# Side-chain swaps in a nanobody against an Algoriphagus receiver domain

The surface this nanobody covers lies toward the C-terminal end of a response regulator receiver domain-containing protein from Algoriphagus. It takes in two helices, a short strand and the neighbouring loops, offering both side chains and exposed backbone.

Target sequence: MKIKLLIIDDDKVSLLIAEKFLIVSGIKKIVQEILIFNKPIDALKLLFAAEDNDEMCQLWILLDINMPKISGWDFLNRVESVDLKKDVKVIMLTSSISEEDKNRAASYNSVYGYISKPLDMDKCNEIKQIILNSENGI

Starting nanobody: DVQLQESGGGLVQAGGSLRLSCAASGSVSSFFTMGWWRQAPGKEREFVARIFVGGRTDLADSVKGRFTISIDSAENTLALQMNRLKPEDTAVYYCFAQLGSGYWGQGTQVTVSS

This is the structural model for those sequences.
């Protein structure tokens, strides 16, 4: 199984920090590629592209909620409004700690985790564990 | 840290039922995900069922229609109701909870005789 990890956050510093922590955590033993997106629209363009490079590719997305123009909620609504031909799973990676946001995220079929920023090594291990544990169900 | 303790395992004849319970030291409603995995001798651990905060559930294809996962808020437990058990359901069943770190129970043996 090939796994691509997308990180979507409008804060460029948050993206760099997350990528560095994830690499140091050894996540590349699990995922083959890490892609970072400062603008969620660019990630949506990738997801909706007709191009299919690998039939056994799974996409995992680390998704911030509070982004201008296209929020994490808008992103989720778009992803779930169409029948994607891609296996897409989402972990929220966000500064929001509210129970309301956590419960809302859990209502989306694509969402498998909710992790508060800032990222640290324990949270990177949590991300790896979520990815590994979901593969047994598909 | 969260501590998880499974109970309800045992020996049962094929076609029978068992109910597993998992007691948690923290509130079960605070976890984003709780669930059950199992491991048979000589096999890798495999997913059985999970429940998300808010009640959404996900079950392995091999147990759909036979197993039900639920949270008992009054008892503060995660439950797995297992019906129409088959010999291939024989395994050690582990409770799992995700709250920051992931936490595993010690496991409870389920043995289904033919």

Every structure here is computed, and every verdict on binding comes from a predicted interface, with nothing measured. Numbering runs sequentially along each chain, without an antibody numbering scheme.

At the start, the binder's F32, R50, F52 and R56 gather around target residues K102 to Y114, while CDR3 meets the helix carrying target Q129 and I130. Each trial makes one or more swaps in the template, the best design so far, and is compared with it.

## Trial 1: R50→Y

The binder's R50, in CDR2, lies against target Y112. With tyrosine here, the modelled interface deteriorates sharply. Y50 loses that contact and only grazes target N133, perhaps because a rigid ring cannot follow the path of a flexible arginine.

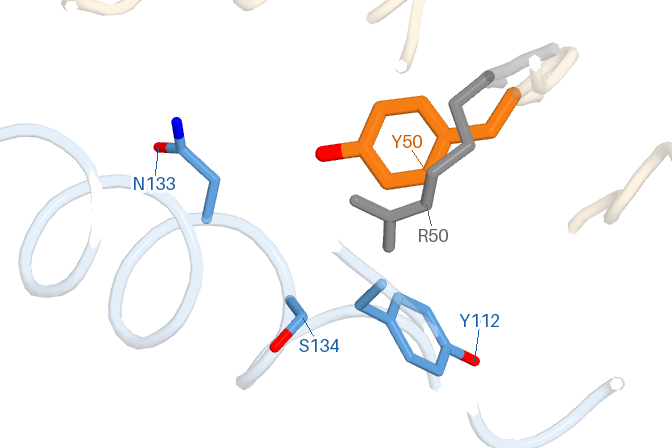
R50→Y near target Y112, N133 and S134, with the old side chain gray, the new one orange and target residues blue. Each close-up shows one of several predicted models, with close polar atoms joined by dashes; some don't hold up in repeat predictions, and the text doesn't count them.

## Trial 2: F52→I + S101→I

F52 in CDR2 also rests on target Y112, while S101 in CDR3 brushes target Q129. The pair comes out far behind in the prediction. The model cannot place the binder reliably, and either swap could be responsible.

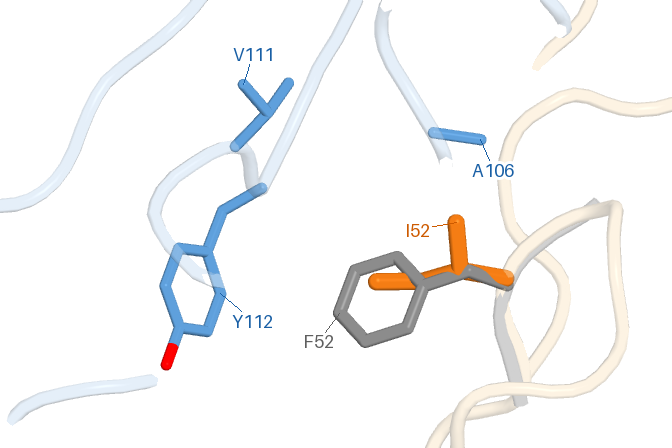
F52→I beside target A106, V111 and Y112.

## Trial 3: G100→I + G102→E

In CDR3, G100 skims target E126, and the backbone of G102 hydrogen-bonds to target Q129. This variant is much less likely to bind, by the model, and has no dependable docked position. A branched residue may strain the loop, or glutamate may repel E126, but the trial cannot separate these effects.

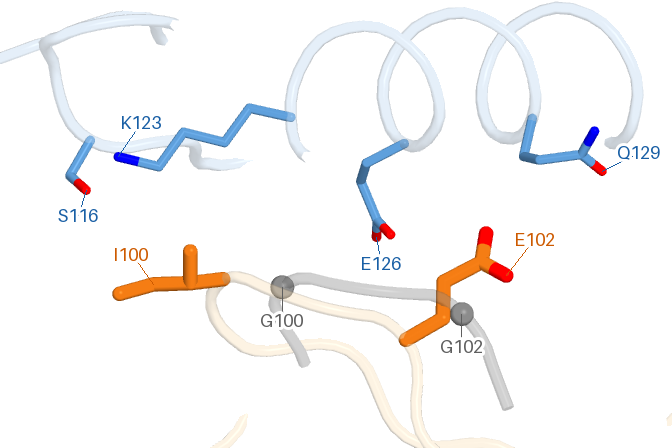
G100→I + G102→E with target S116, K123, E126 and Q129.

## Trial 4: R56→W + S101→K

R56 in CDR2 hydrogen-bonds to the backbone of target A106, Y108, N109 and V111, and leans on Y108 and N109. S101 lightly touches target Q129. Together the swaps are predicted to destabilize the complex severely, and no clear binding geometry emerges. Tryptophan cannot reproduce arginine's fan of hydrogen-bond donors, though the lysine may contribute too.

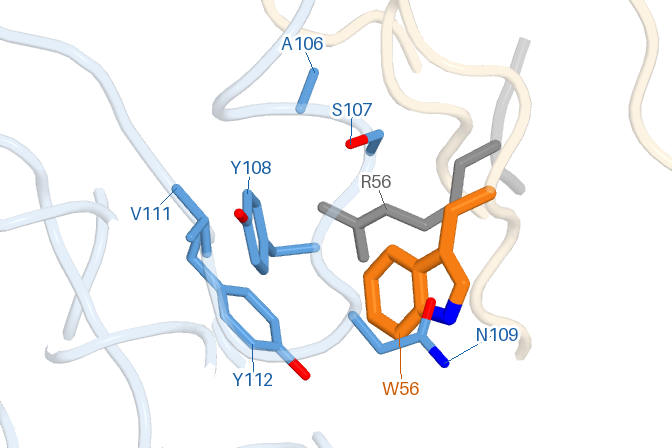
R56→W beside the target stretch from A106 to Y112.

## Trial 5: S30→N

S30 in CDR1 makes glancing contact with target K102. The prediction is essentially unchanged, so the template stays. N30 touches K102 just as lightly, suggesting a peripheral position, and a new hydrogen bond from binder Q98 to target Q129 brings no clear benefit.

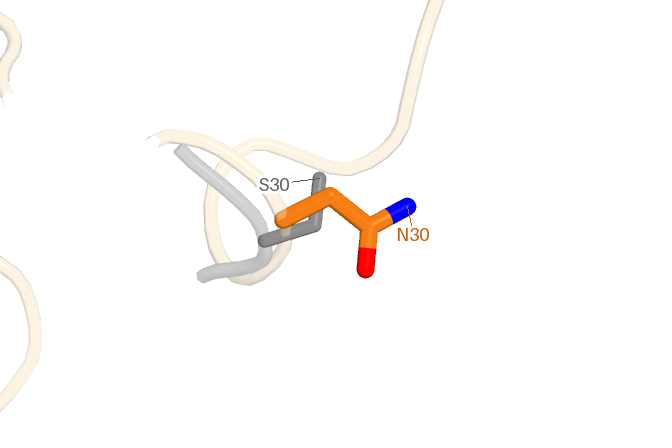
S30→N, with no target residue close enough to be drawn.

## Trial 6: F52→I + S101→D

The template's F52 sits against target Y112, with S101 just reaching target Q129. The modelled interface deteriorates greatly. I52 still meets Y112, and D101 gains a hydrogen bond to target S116 and a salt bridge with K123. However, the binder shifts, and its R56 loses the bond to the target's A106 backbone. Attractive new contacts may count for little when the rest of the interface moves.

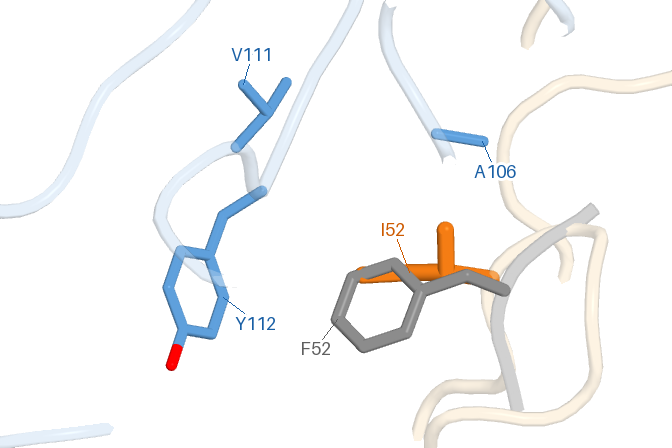
F52→I with target A106, V111 and Y112.

## Trial 7: R56→K + S101→L

R56 holds the backbone of the target loop around N109, and S101 grazes target Q129. This combination comes out behind in the prediction. K56 keeps the backbone bonds to target A106, Y108 and V111 but misses the one to N109, while L101 only skims target D122 and E126. Binder S30 gains a backbone bond to target K102. Lysine may be an incomplete substitute, although both swaps are in play.

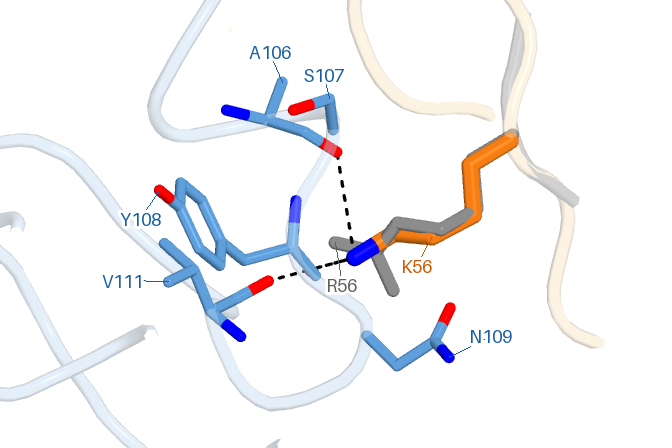
R56→K among target A106, Y108, N109 and V111.

## Trial 8: F32→L

F32 in CDR1 nestles among target K102, A106, V111, Y112, G113 and Y114. Leucine makes binding far less likely, by the model, which finds no convincing placement. Hydrophobicity alone seems insufficient, and the site probably needs the broad, flat ring.

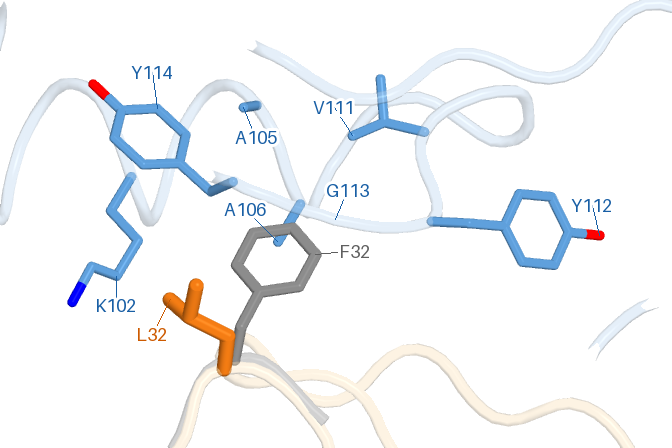
F32→L laid onto the template's pose, among target K102, A106 and V111 to Y114.

## Trial 9: R56→K

Here lysine alone replaces the arginine that bonds to the target backbone at A106, Y108, N109 and V111. The variant falls far behind in the prediction, with its position on the target unresolved. Charge is preserved, so the shape and hydrogen bonding of the guanidinium group likely matter. The contacts do not explain why adding S101→L softened the loss.

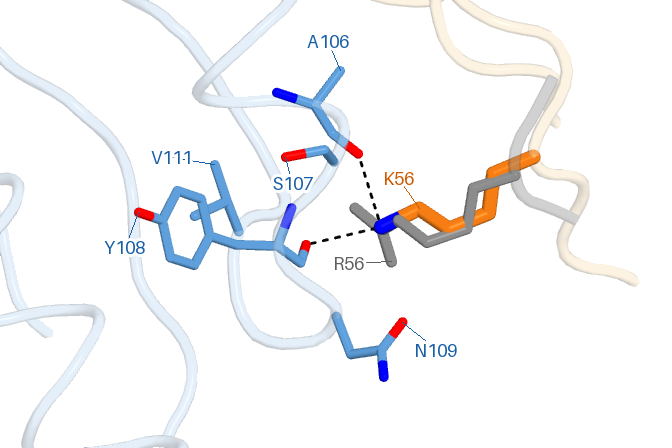
R56→K beside target A106 to N109 and V111.

## Trial 10: G102→Y

The binder's G102 meets target Q129 through a backbone hydrogen bond. With tyrosine, the modelled interface improves, and this becomes the template. Y102 keeps the bond and lays its side chain against target Q129, I130 and N133, plausibly covering helix surface that glycine left bare. Elsewhere, binder R45 bonds to the backbone of target L132, binder D58 bonds to target Y112, and binder W104 settles against target N133.

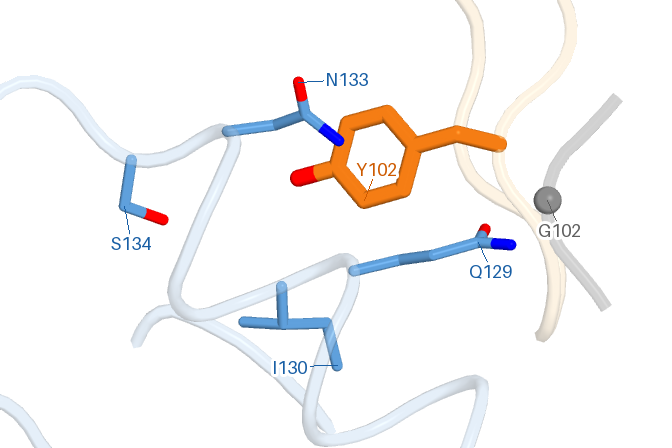
G102→Y with target Q129, I130, N133 and S134.

## Trial 11: F52→H

F52 contacts target Y112 in the new template too. Histidine is predicted to destabilize the complex substantially. H52 leaves Y112 and barely reaches target A106 and V111, while binder R45 and R50 lose contacts along target L132 to S134. A smaller, more polar ring seems a poor partner for the tyrosine.

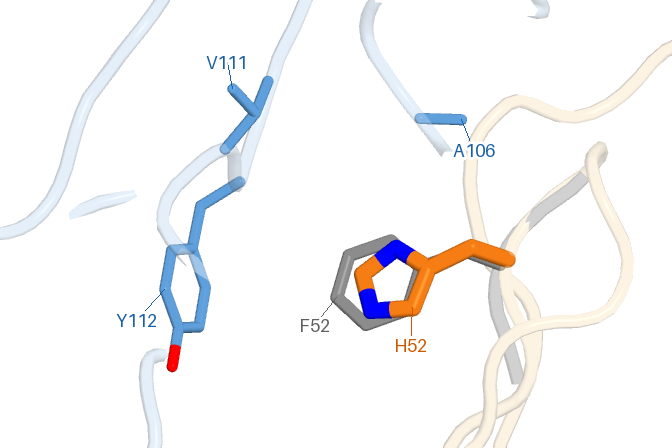
F52→H near target A106, V111 and Y112.

## Trial 12: R56→L

R56 supplies hydrogen bonds to the target backbone between A106 and V111. The leucine variant is much less likely to bind, by the model, and its docking is uncertain. Leucine's side chain has no donors, which fits the idea that this loop needs arginine's polar tip.

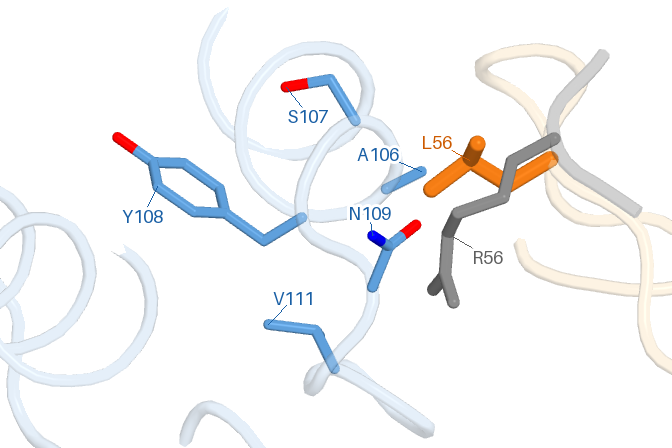
R56→L next to target A106, Y108, N109 and V111.

## Trial 13: T33→G

T33 in CDR1 has only a faint contact with target Y112. Glycine comes out ahead in the prediction and joins Y102 in the template. G33 makes no lasting target contact itself. Binder Q98 gains a bond to the backbone of target Y112, and the backbone of binder F47 bonds to target N136. The binder's F32, F47 and D58 let go of target V111, E135 and Y112, respectively. The benefit looks indirect, perhaps from extra room or flexibility.

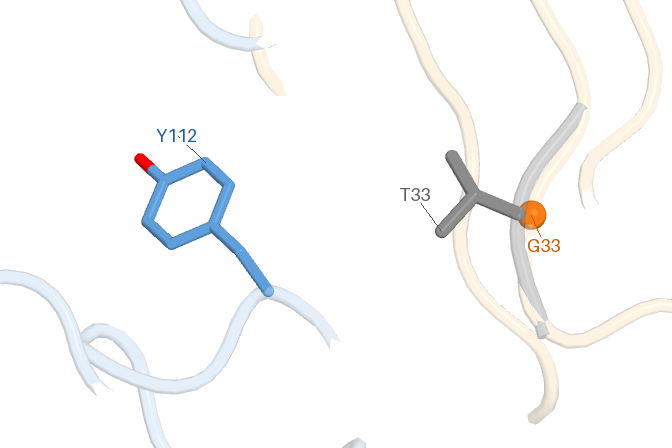
T33→G beside target Y112.

## Trial 14: F52→A

Alanine replaces the binder ring that rests on target Y112. The modelled interface deteriorates heavily. A52 merely brushes target A106, and binder R50 loses its contact with Y112 and its bond to the target's N133 backbone. Binder F47 trades its bond to target N136 for contact with E135. As with histidine, the disruption spreads, suggesting that F52 supports its neighbours.

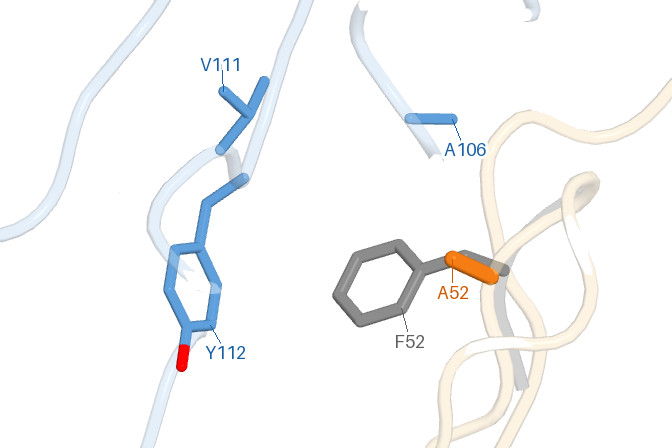
F52→A with target A106, V111 and Y112.

## Trial 15: F32→Q

The template's F32 lies against target K102, A106 and Y112 to Y114. Glutamine comes out far behind in the prediction, with no trustworthy bound arrangement. Neither a polar chain nor the earlier leucine replaces phenylalanine, pointing again to the ring's size and shape.

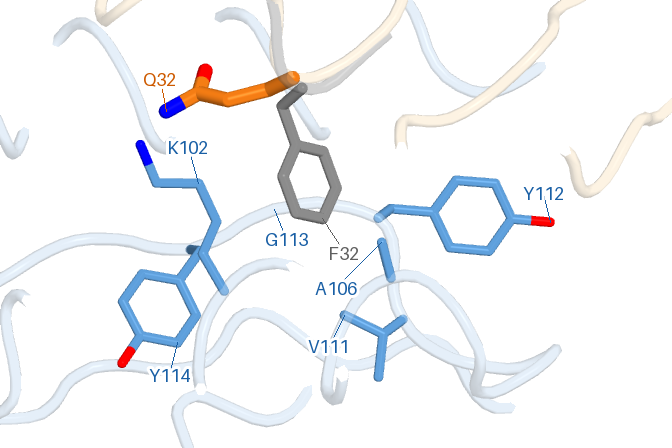
F32→Q laid onto the template's pose, near target K102, A106 and V111 to Y114.

## Trial 16: G100→N + S101→R

In this template, binder G100 and S101 both skim target E126. The pair is predicted to stabilize the complex, and both swaps are carried forward. N100 still grazes E126, R101 lightly touches target Q129, and binder Y102 recovers its backbone bond to Q129, which had lapsed. The loop may sit better, but these faint contacts explain little, and neither swap can be credited alone.

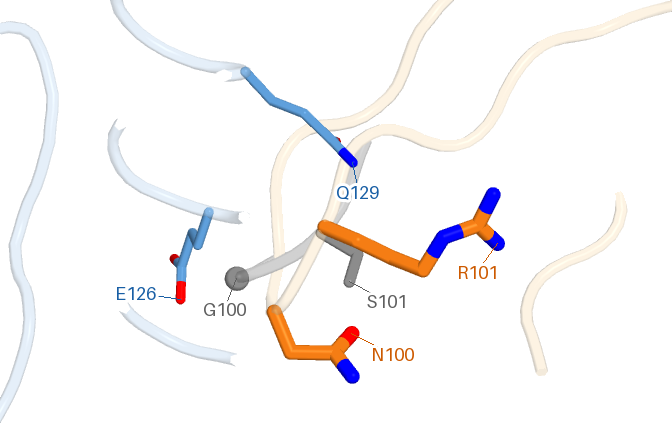
G100→N + S101→R with target E126 and Q129.

## Trial 17: N100→R

The binder's N100 sits at the edge of target E126. Arginine leaves the design far less likely to bind, by the model, so asparagine stays. R100 only brushes E126, forming no salt bridge, while binder F47 gains contact with target E135. The contacts do not account for so large a drop.

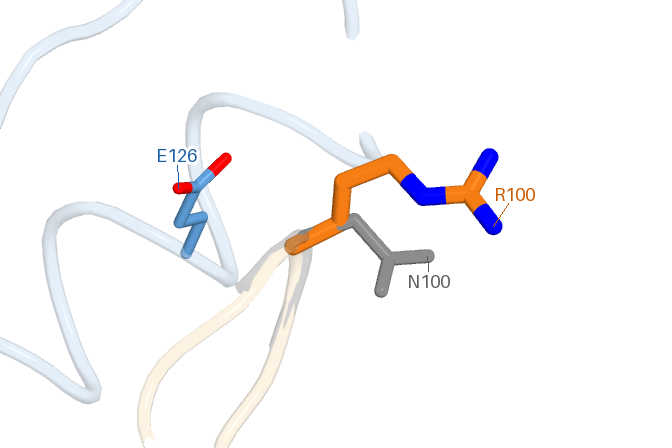
N100→R beside target E126.

## The final design

The best design is that of trial 16, carrying T33→G + G100→N + S101→R + G102→Y. It comes out far ahead of the start in the prediction, with a confidently modelled interface.

Final nanobody: DVQLQESGGGLVQAGGSLRLSCAASGSVSSFFGMGWWRQAPGKEREFVARIFVGGRTDLADSVKGRFTISIDSAENTLALQMNRLKPEDTAVYYCFAQLNRYYWGQGTQVTVSS

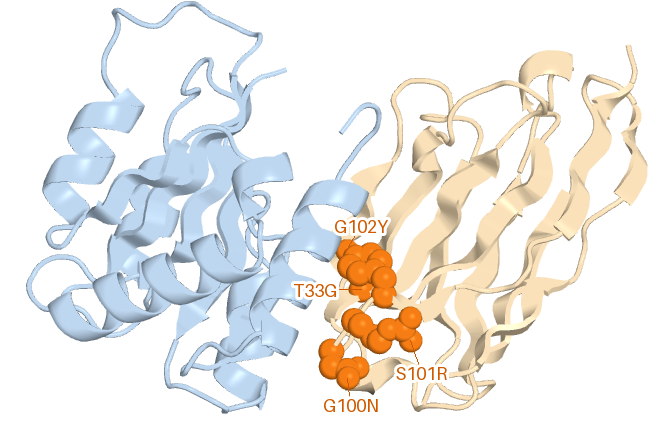
The whole final complex, with the target pale blue, the binder pale orange and side chains that differ from the start as orange spheres.

## What this target wants

The predictions favor a binder built around target Y112. They call for phenylalanine at binder position 32 to cover the patch from target K102 to Y114, and phenylalanine at 52 with arginine at 50 to meet Y112 itself. The adjoining target loop is best served by arginine at 56, bonding to its backbone.

Along the target's Q129 to N136, the model favors tyrosine at binder position 102 against the helix, with framework residues W37, R45, F47 and W104 extending the contact. It also prefers glycine at 33, and asparagine and arginine together at 100 and 101. Position 30 appears indifferent between serine and asparagine.

The swaps to avoid, by these predictions, are smaller or more polar residues at 32 and 52, tyrosine at 50, and replacements for R56, even lysine. Arginine at 100 is also disfavored, despite the nearby negative charge of target E126.